# Antibody substitutions against an oxidoreductase C-terminal domain

The target is a bacterial oxidoreductase C-terminal domain-containing protein, possibly just one domain of it. Its site combines largely hydrophobic strands, an aspartate among them, and neighboring helices and loops.

Target sequence: AGLSTGHDRAVLRGDPATRSFSVVYLKQGRVIAIDCVNATKDYVQGRMIVTAGLQATPGQLADTRTPLKELLAS

Starting antibody Fv: VH: EVQLVESGGGLVKPGGSLRLSCAASGFTLDFTLIHWVRQAPGKGLEWVSSIYVGPLLIYYADSVKGRFTISRDNSGNSLFLQMNSLRVEDTAVYYCARSEPPGRVSIDGDYYFNWGQGTLVTVSS VL: QSVLTQTPSASGTPGQRVTISCSGSRSNIRGYIIYWFQQFPGAAPQLLIYRNNNRPSGVPARFSGSKSDTSASLAISGLRSEDEAHYYCAAQQPNSLIVVFGGGTKVTVL

The two are predicted to dock like this:
Amino acid sequence: AGLSTGHDRAVLRGDPATRSFSVVYLKQGRVIAIDCVNATKDYVQGRMIVTAGLQATPGQLADTRTPLKELLAS
Amino acid sequence: EVQLVESGGGLVKPGGSLRLSCAASGFTLDFTLIHWVRQAPGKGLEWVSSIYVGPLLIYYADSVKGRFTISRDNSGNSLFLQMNSLRVEDTAVYYCARSEPPGRVSIDGDYYFNWGQGTLVTVSS
Amino acid sequence: QSVLTQTPSASGTPGQRVTISCSGSRSNIRGYIIYWFQQFPGAAPQLLIYRNNNRPSGVPARFSGSKSDTSASLAISGLRSEDEAHYYCAAQQPNSLIVVFGGGTKVTVL
């Protein structure tokens, strides 16, 4: 269920005080899941990065100035 | 094995308070979505509250807002529902339930929605 | 507080197909994710259908869900006496934490 394969890092993207945020789950630098709460843009783009198994740093993922799909262009 | 067990129900007079517990086993509460749902005798299911644990976000139904509060125990694997200023219409079986968040996308896409067995709260003079 | 309307009851004889409907009380259900729960007397609800039309492991194939912009349906084909229960639809927006329940449908097996 859920994240049964395990993650080693969870990265907050956004500010929960705004009631809109995402949590990106990493395993050895690979995106394995994302939780999107009232965050439609991240939900759509997050599907792309999870499907691709994107390798990214916590710093890259936490920076809300960068849309998630742009991390795939590298 | 995933289990949720509610406790703390009982008889209380209008205006009184009661504290319910939702004890989780087989998973940790961090990064989970937990709901409180109630069912008055002979009636349907009514959503009461949801909490995303971790980066914390809580929503309450308008009917309970300002009177009910969710908190987490010091051990971190139980939630409490503090119910203040109780009314007769709060009489119900109270369930806690765990669901996969609807906004979750993962490689291993199992879905779940697990319910506890419920605890009865009776508000009566 | 119900946003969702369900027919209060439905019935059939063993082997028949029974269909239960669920619709928005004030608006269409476009963009919502629909769940169905089965509840036997004295027991907690159990998940029957998630994300409109998917069955969790262990739920028999005779249960099926469908959804349009205006309504959702649960179909029980090959009705059995053990299917006698209350059935609830629920709706949730894709990345929202809030869940709204329908009023429930009692299915009686004649």

None of these antibodies has been made or assayed, so all structures and binding outcomes are predictions. Numbering is sequential along each chain. Antibody residues are marked heavy or light, and unmarked residues are the target's. Each step alters the parent sequence, the best design so far.

Initially, heavy CDR-H3 forms backbone hydrogen bonds with target I32, I34 and C36, while heavy CDR-H1 and CDR-H2 cover target F21, V23 and Y25.

## Step 1: heavy I58Q

Q: What does heavy I58Q do in CDR-H2?

A: It is predicted to weaken binding. Either residue hydrogen-bonds to target R19 through its backbone, and small shifts elsewhere do not clearly explain the loss.

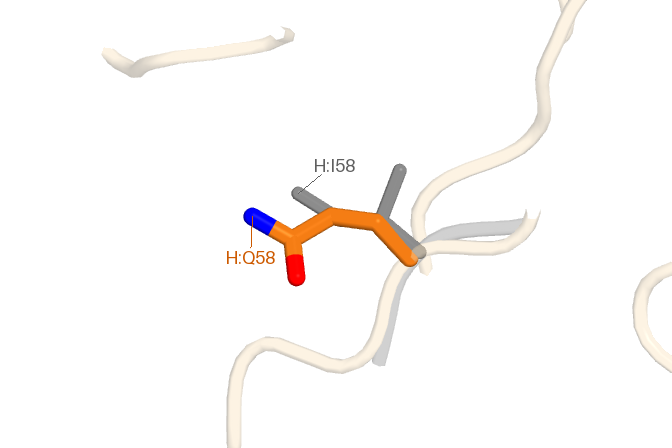
Heavy I58Q is shown with the old side chain gray and the new one orange; target residues, blue in close-ups, are too distant to appear here. Only one of the repeated predictions is pictured each time, with dashes for its possible hydrogen bonds; the description keeps to bonds found in a majority of the models.

## Step 2: heavy Y59F

Q: How does heavy Y59F, in CDR-H2, fare?

A: It comes out behind in the prediction. Phenylalanine still rests against target R19 but lacks the hydroxyl that bonded to N38, suggesting that this polar group is useful.

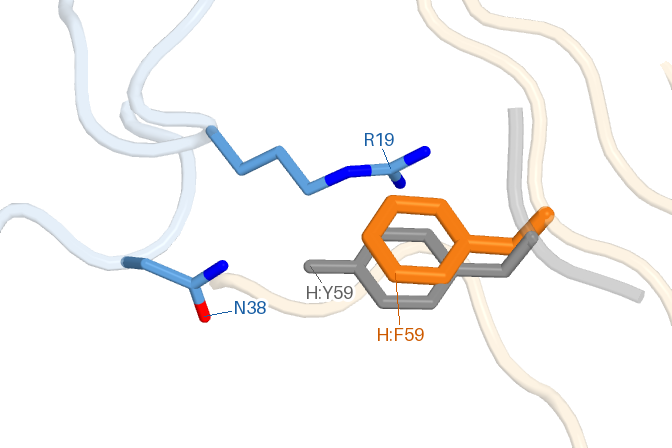
Heavy Y59F is shown with target R19 and N38.

## Step 3: heavy V105I

Q: What follows from heavy V105I in CDR-H3?

A: It is predicted to strengthen binding and enters the parent sequence. Isoleucine keeps valine's backbone bond to target I34 and its contacts with I34, Y43, R47 and V50, and also reaches G46. The extra carbon probably fills the space between strand and helix better. Light P94 also gains contact with target Y43.

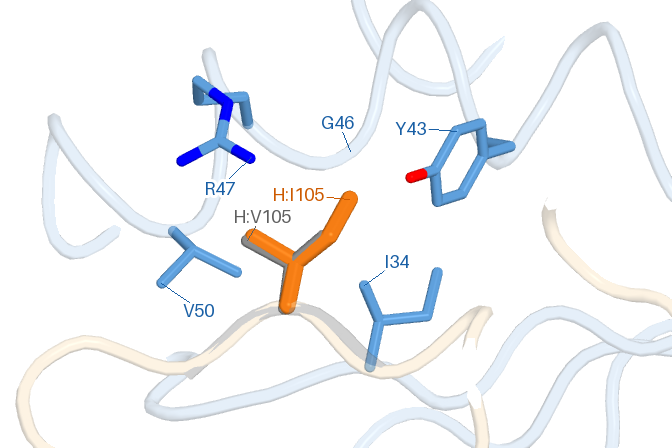
Heavy V105I is shown among target I34, Y43, G46, R47 and V50.

## Step 4: heavy G103Q and I105V

Q: How do heavy G103Q and I105V fare together in CDR-H3?

A: The variant is a poorer predicted binder. Glutamine keeps glycine's backbone bond to target C36 and adds contact with C36 and Y43, while valine gives up G46. Undoing the previous gain may explain the loss, but glutamine's own effect is not isolated.

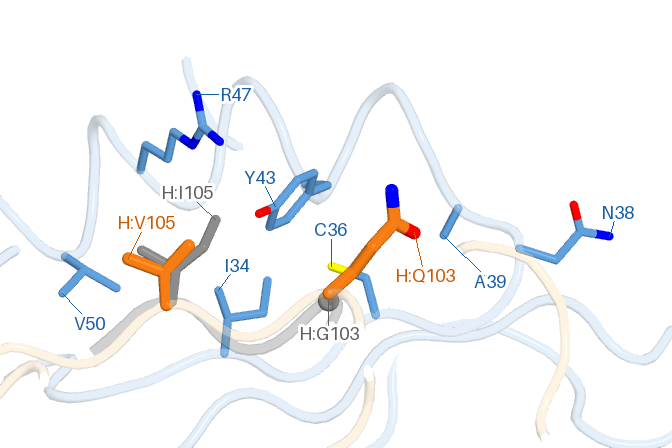
Heavy G103Q and I105V are shown with target I34, C36, Y43, R47 and V50.

## Step 5: heavy P101R and G103L

Q: What do heavy P101R and G103L do in CDR-H3?

A: They are expected to hurt considerably. Arginine lies against target D35, which proline only grazed, and bonds to the C36 backbone. Leucine adds contact with C36 and Y43. However, heavy P55 loses target L12 and V23, so the added bulk may unsettle CDR-H2.

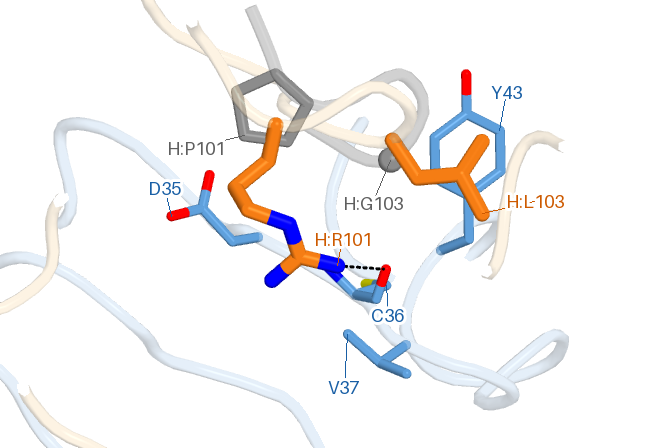
Heavy P101R and G103L are shown with target D35, C36, V37 and Y43.

## Step 6: heavy F31A and G103Q

Q: What happens when heavy F31A in CDR-H1 accompanies heavy G103Q?

A: The pair comes out ahead in the prediction and joins heavy I105 in the parent sequence. Alanine keeps contact with target Y25 but gives up A10 and V23. Glutamine again settles against C36 and Y43, while heavy I105 loses target G46. Shedding a ring may let the loops seat better, or glutamine may cover useful surface; neither substitution can claim the gain alone.

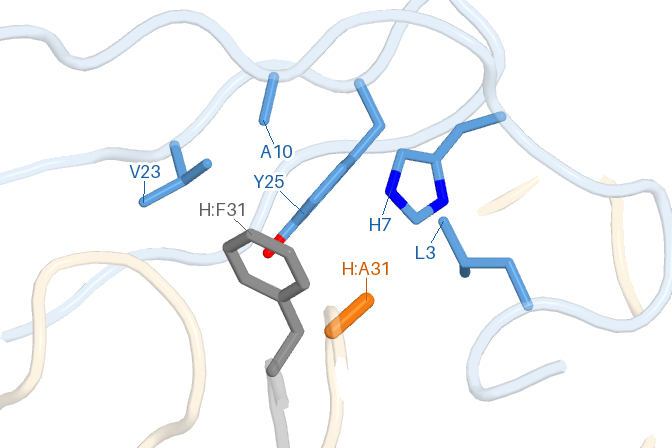
Heavy F31A is shown with target A10, V23 and Y25.

## Step 7: heavy Y52R and R104K

Q: How do heavy Y52R in CDR-H2 and heavy R104K in CDR-H3 fare?

A: They make a far poorer predicted binder, which cannot be placed reliably on the target. In the parent sequence, the tyrosine covers target F21, V23 and D35 and hydrogen-bonds to Y25 and D35. The arginine forms a salt bridge with D35 and bonds to the G2 backbone. Disturbing both plausibly dismantles the network around D35.

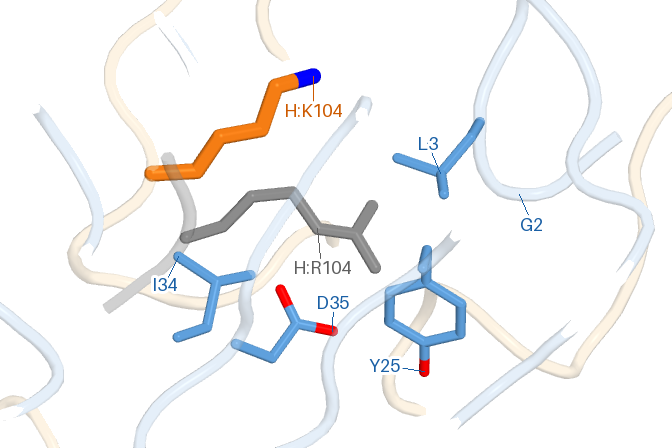
Heavy R104K, laid onto the earlier design's pose, is shown with target G2, L3 and D35.

## Step 8: heavy A31I and Q103E

Q: What is the effect of heavy A31I with heavy Q103E?

A: The pair is predicted to be very harmful. No dependable bound arrangement emerges, so the new contacts are unknown. Isoleucine adds branched bulk where alanine met target Y25, and glutamate puts a charge where glutamine met C36 and Y43. Either could be responsible.

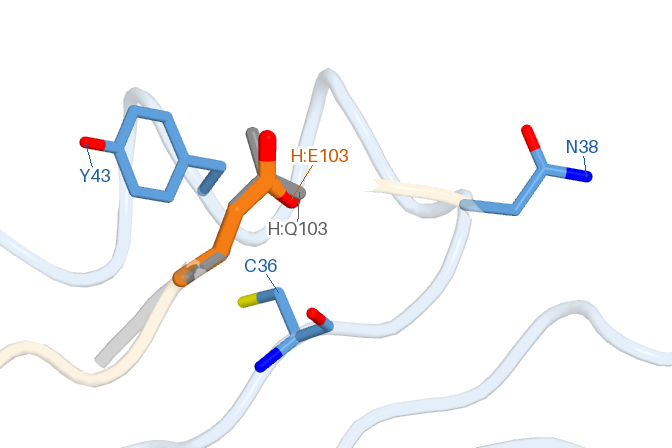
Heavy Q103E is shown with target C36, N38 and Y43.

## Step 9: heavy Y52N

Q: What does heavy Y52N do?

A: It is predicted to weaken binding greatly. Asparagine merely brushes target F21, losing tyrosine's contact with V23 and its hydrogen bonds to Y25 and D35. The short amide apparently cannot replace a ring that both covers hydrophobic surface and carries a hydroxyl to polar partners.

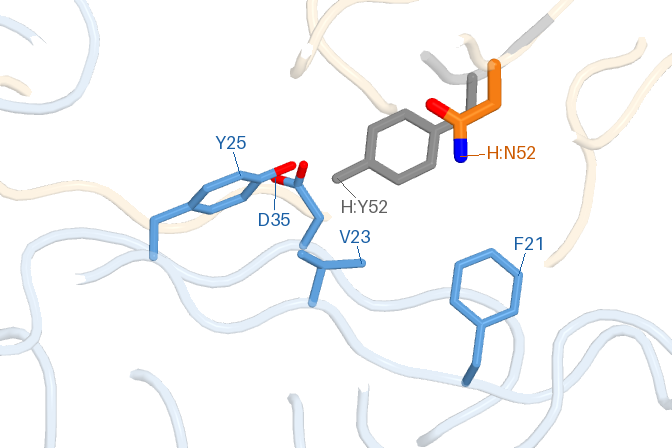
Heavy Y52N is shown with target F21, V23, Y25 and D35.

## Step 10: heavy I105F and D108I

Q: How do heavy I105F and D108I, both in CDR-H3, compare with the parent sequence?

A: They come out far behind in the prediction. Phenylalanine retains the backbone bond to target I34 and contact with R47 and V50, but no longer nestles against I34 and Y43. Heavy I108 loses aspartate's hydrogen bonds to target S4 and T5 and finds no lasting partner. An oversized ring and lost polar bonds may both contribute.

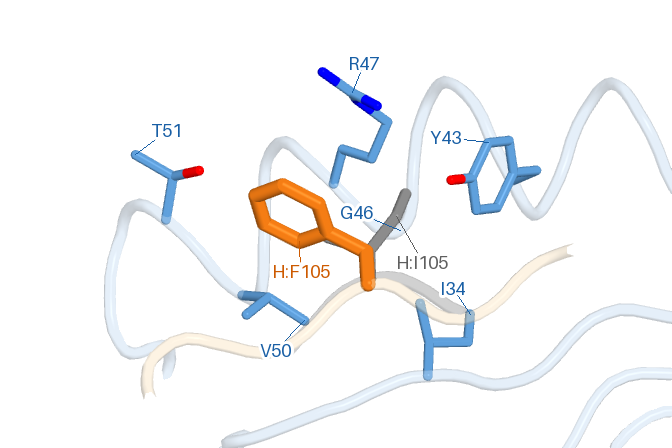
Heavy I105F is shown with target I34, Y43, R47 and V50.

## Step 11: heavy P101G and light N95D

Q: What happens with heavy P101G and, in CDR-L3, light N95D?

A: Together they are expected to hurt badly. Glycine hardly reaches target D35, against which proline rests in this parent sequence. Light D95 keeps asparagine's contact with target N38, while heavy D108 loses hydrogen bonds to target S4 and T5. A more flexible CDR-H3 or the new charge could be the cause.

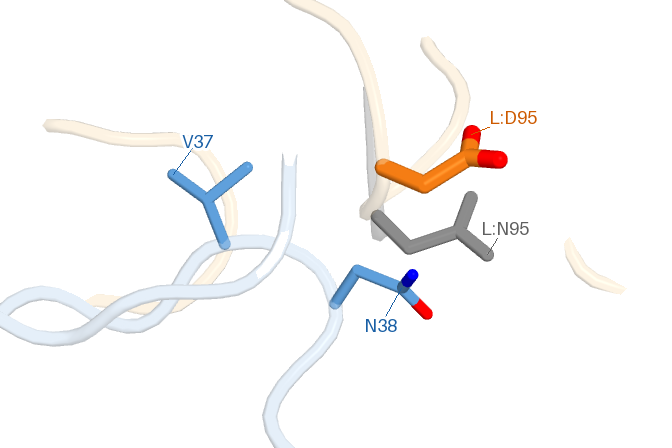
Light N95D is shown with target V37 and N38.

## Step 12: heavy A31F and P101G

Q: How does heavy A31F fare alongside heavy P101G?

A: The result is a much poorer predicted binder. Phenylalanine regains target A10 and V23, but glycine again all but loses D35, and heavy Y52 and Q103 also shed some packing. Heavy P101G is shared with step 11, which suggests that proline's rigidity matters, although neither step isolates it.

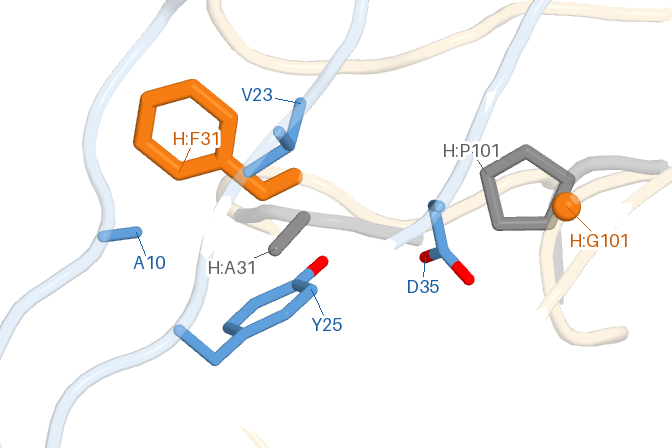
Heavy A31F and P101G are shown with target A10, V23, Y25 and D35, with the old binder laid onto the new pose.

## Step 13: heavy A31N and Y59Q

Q: What follows from heavy A31N with heavy Y59Q?

A: They are predicted to weaken binding sharply, leaving the antibody's placement uncertain. In the parent sequence, alanine touches target Y25, and tyrosine lies against R19 and hydrogen-bonds to it. Polar amides may suit these surfaces poorly, but their effects cannot be separated.

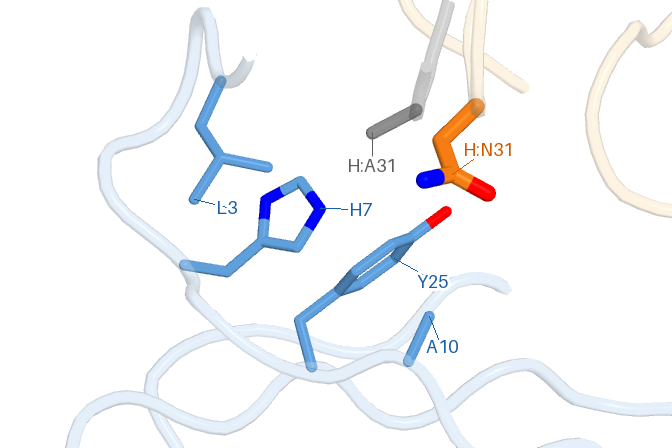
Heavy A31N is shown with target L3, H7, A10 and Y25.

## Step 14: heavy I107F and light P94W

Q: What do heavy I107F in CDR-H3 and light P94W in CDR-L3 do?

A: In the prediction, they come out far behind. Isoleucine fits against target T5 and I32 and bonds to the I32 backbone, whereas phenylalanine only skims I32 and V50. Tryptophan meets target Y43, where proline had just grazed C36. Disrupted backbone pairing is a plausible cause, though the tryptophan may share the blame.

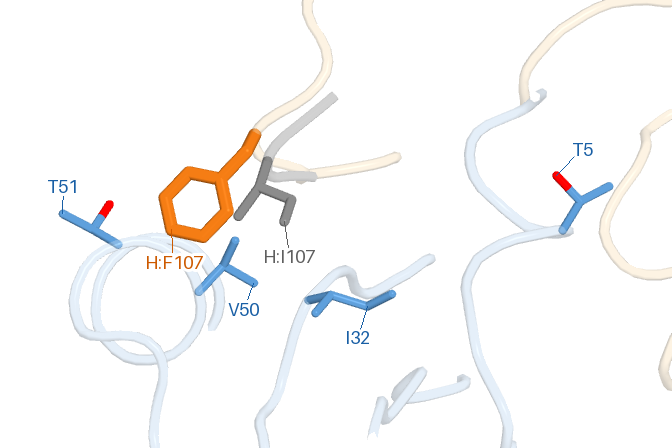
Heavy I107F is shown with target T5, I32, V50 and T51.

## Step 15: heavy D108N

Q: What is the effect of heavy D108N?

A: This substitution is predicted to be harmful. Aspartate hydrogen-bonds to the side chains and backbone of target S4 and T5; asparagine keeps a bond to S4 but simply touches T5. A charged carboxylate, with both oxygens accepting hydrogen bonds, probably matches this loop better.

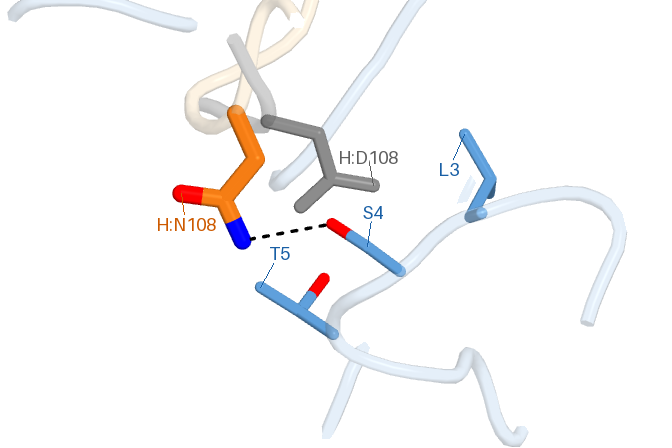
Heavy D108N is shown with target L3, S4 and T5.

## Step 16: heavy Q103M

Q: How does heavy Q103M fare?

A: It is expected to hurt. Methionine retains glutamine's backbone bond to target C36 and its fit against C36 and Y43, so the contacts do not explain the preference for the amide.

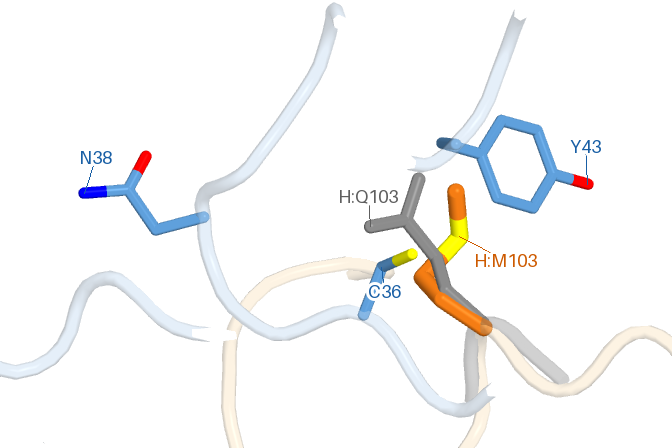
Heavy Q103M is shown with target C36, N38 and Y43.

## The resulting design and what the target wants

The best design comes from step 6 and carries heavy F31A, G103Q and V105I. It is a far better predicted binder than the start, with a confidently modelled interface.

Final sequence: VH: EVQLVESGGGLVKPGGSLRLSCAASGFTLDATLIHWVRQAPGKGLEWVSSIYVGPLLIYYADSVKGRFTISRDNSGNSLFLQMNSLRVEDTAVYYCARSEPPQRISIDGDYYFNWGQGTLVTVSS VL: QSVLTQTPSASGTPGQRVTISCSGSRSNIRGYIIYWFQQFPGAAPQLLIYRNNNRPSGVPARFSGSKSDTSASLAISGLRSEDEAHYYCAAQQPNSLIVVFGGGTKVTVL

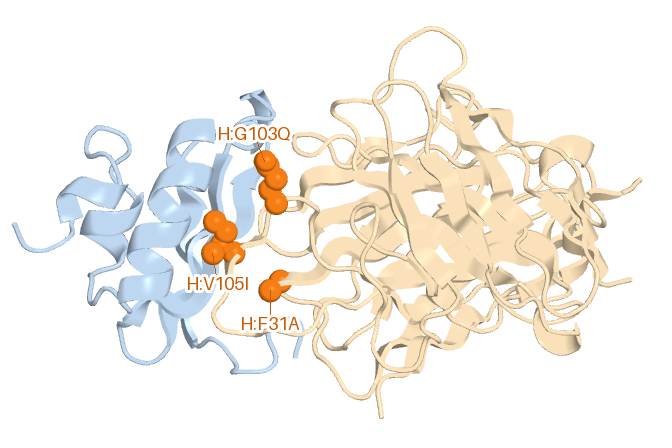
The final complex is shown with the target pale blue, the binder pale orange and the side chains that differ from the start as orange spheres.

The predictions favor a CDR-H3 whose backbone pairs with target I32, I34 and C36. Along it, they prefer isoleucine to valine at heavy 105, glutamine to methionine at heavy 103, and aspartate to asparagine at heavy 108. In CDR-H2, they favor tyrosine at heavy 59 and especially heavy 52, where it joins hydrophobic packing to hydrogen bonds with target Y25 and D35.

Paired substitutions give less certain support for small alanine at heavy 31, rigid proline at heavy 101, salt-bridging arginine at heavy 104 and branched isoleucine at heavy 107. With the same caution, the predictions disfavor aromatic bulk at heavy 105, heavy 107 or light 94, and negative charge at heavy 103 or light 95. Overall, they favor side chains that fit while preserving the backbone pairing and polar anchors over those that merely add contact.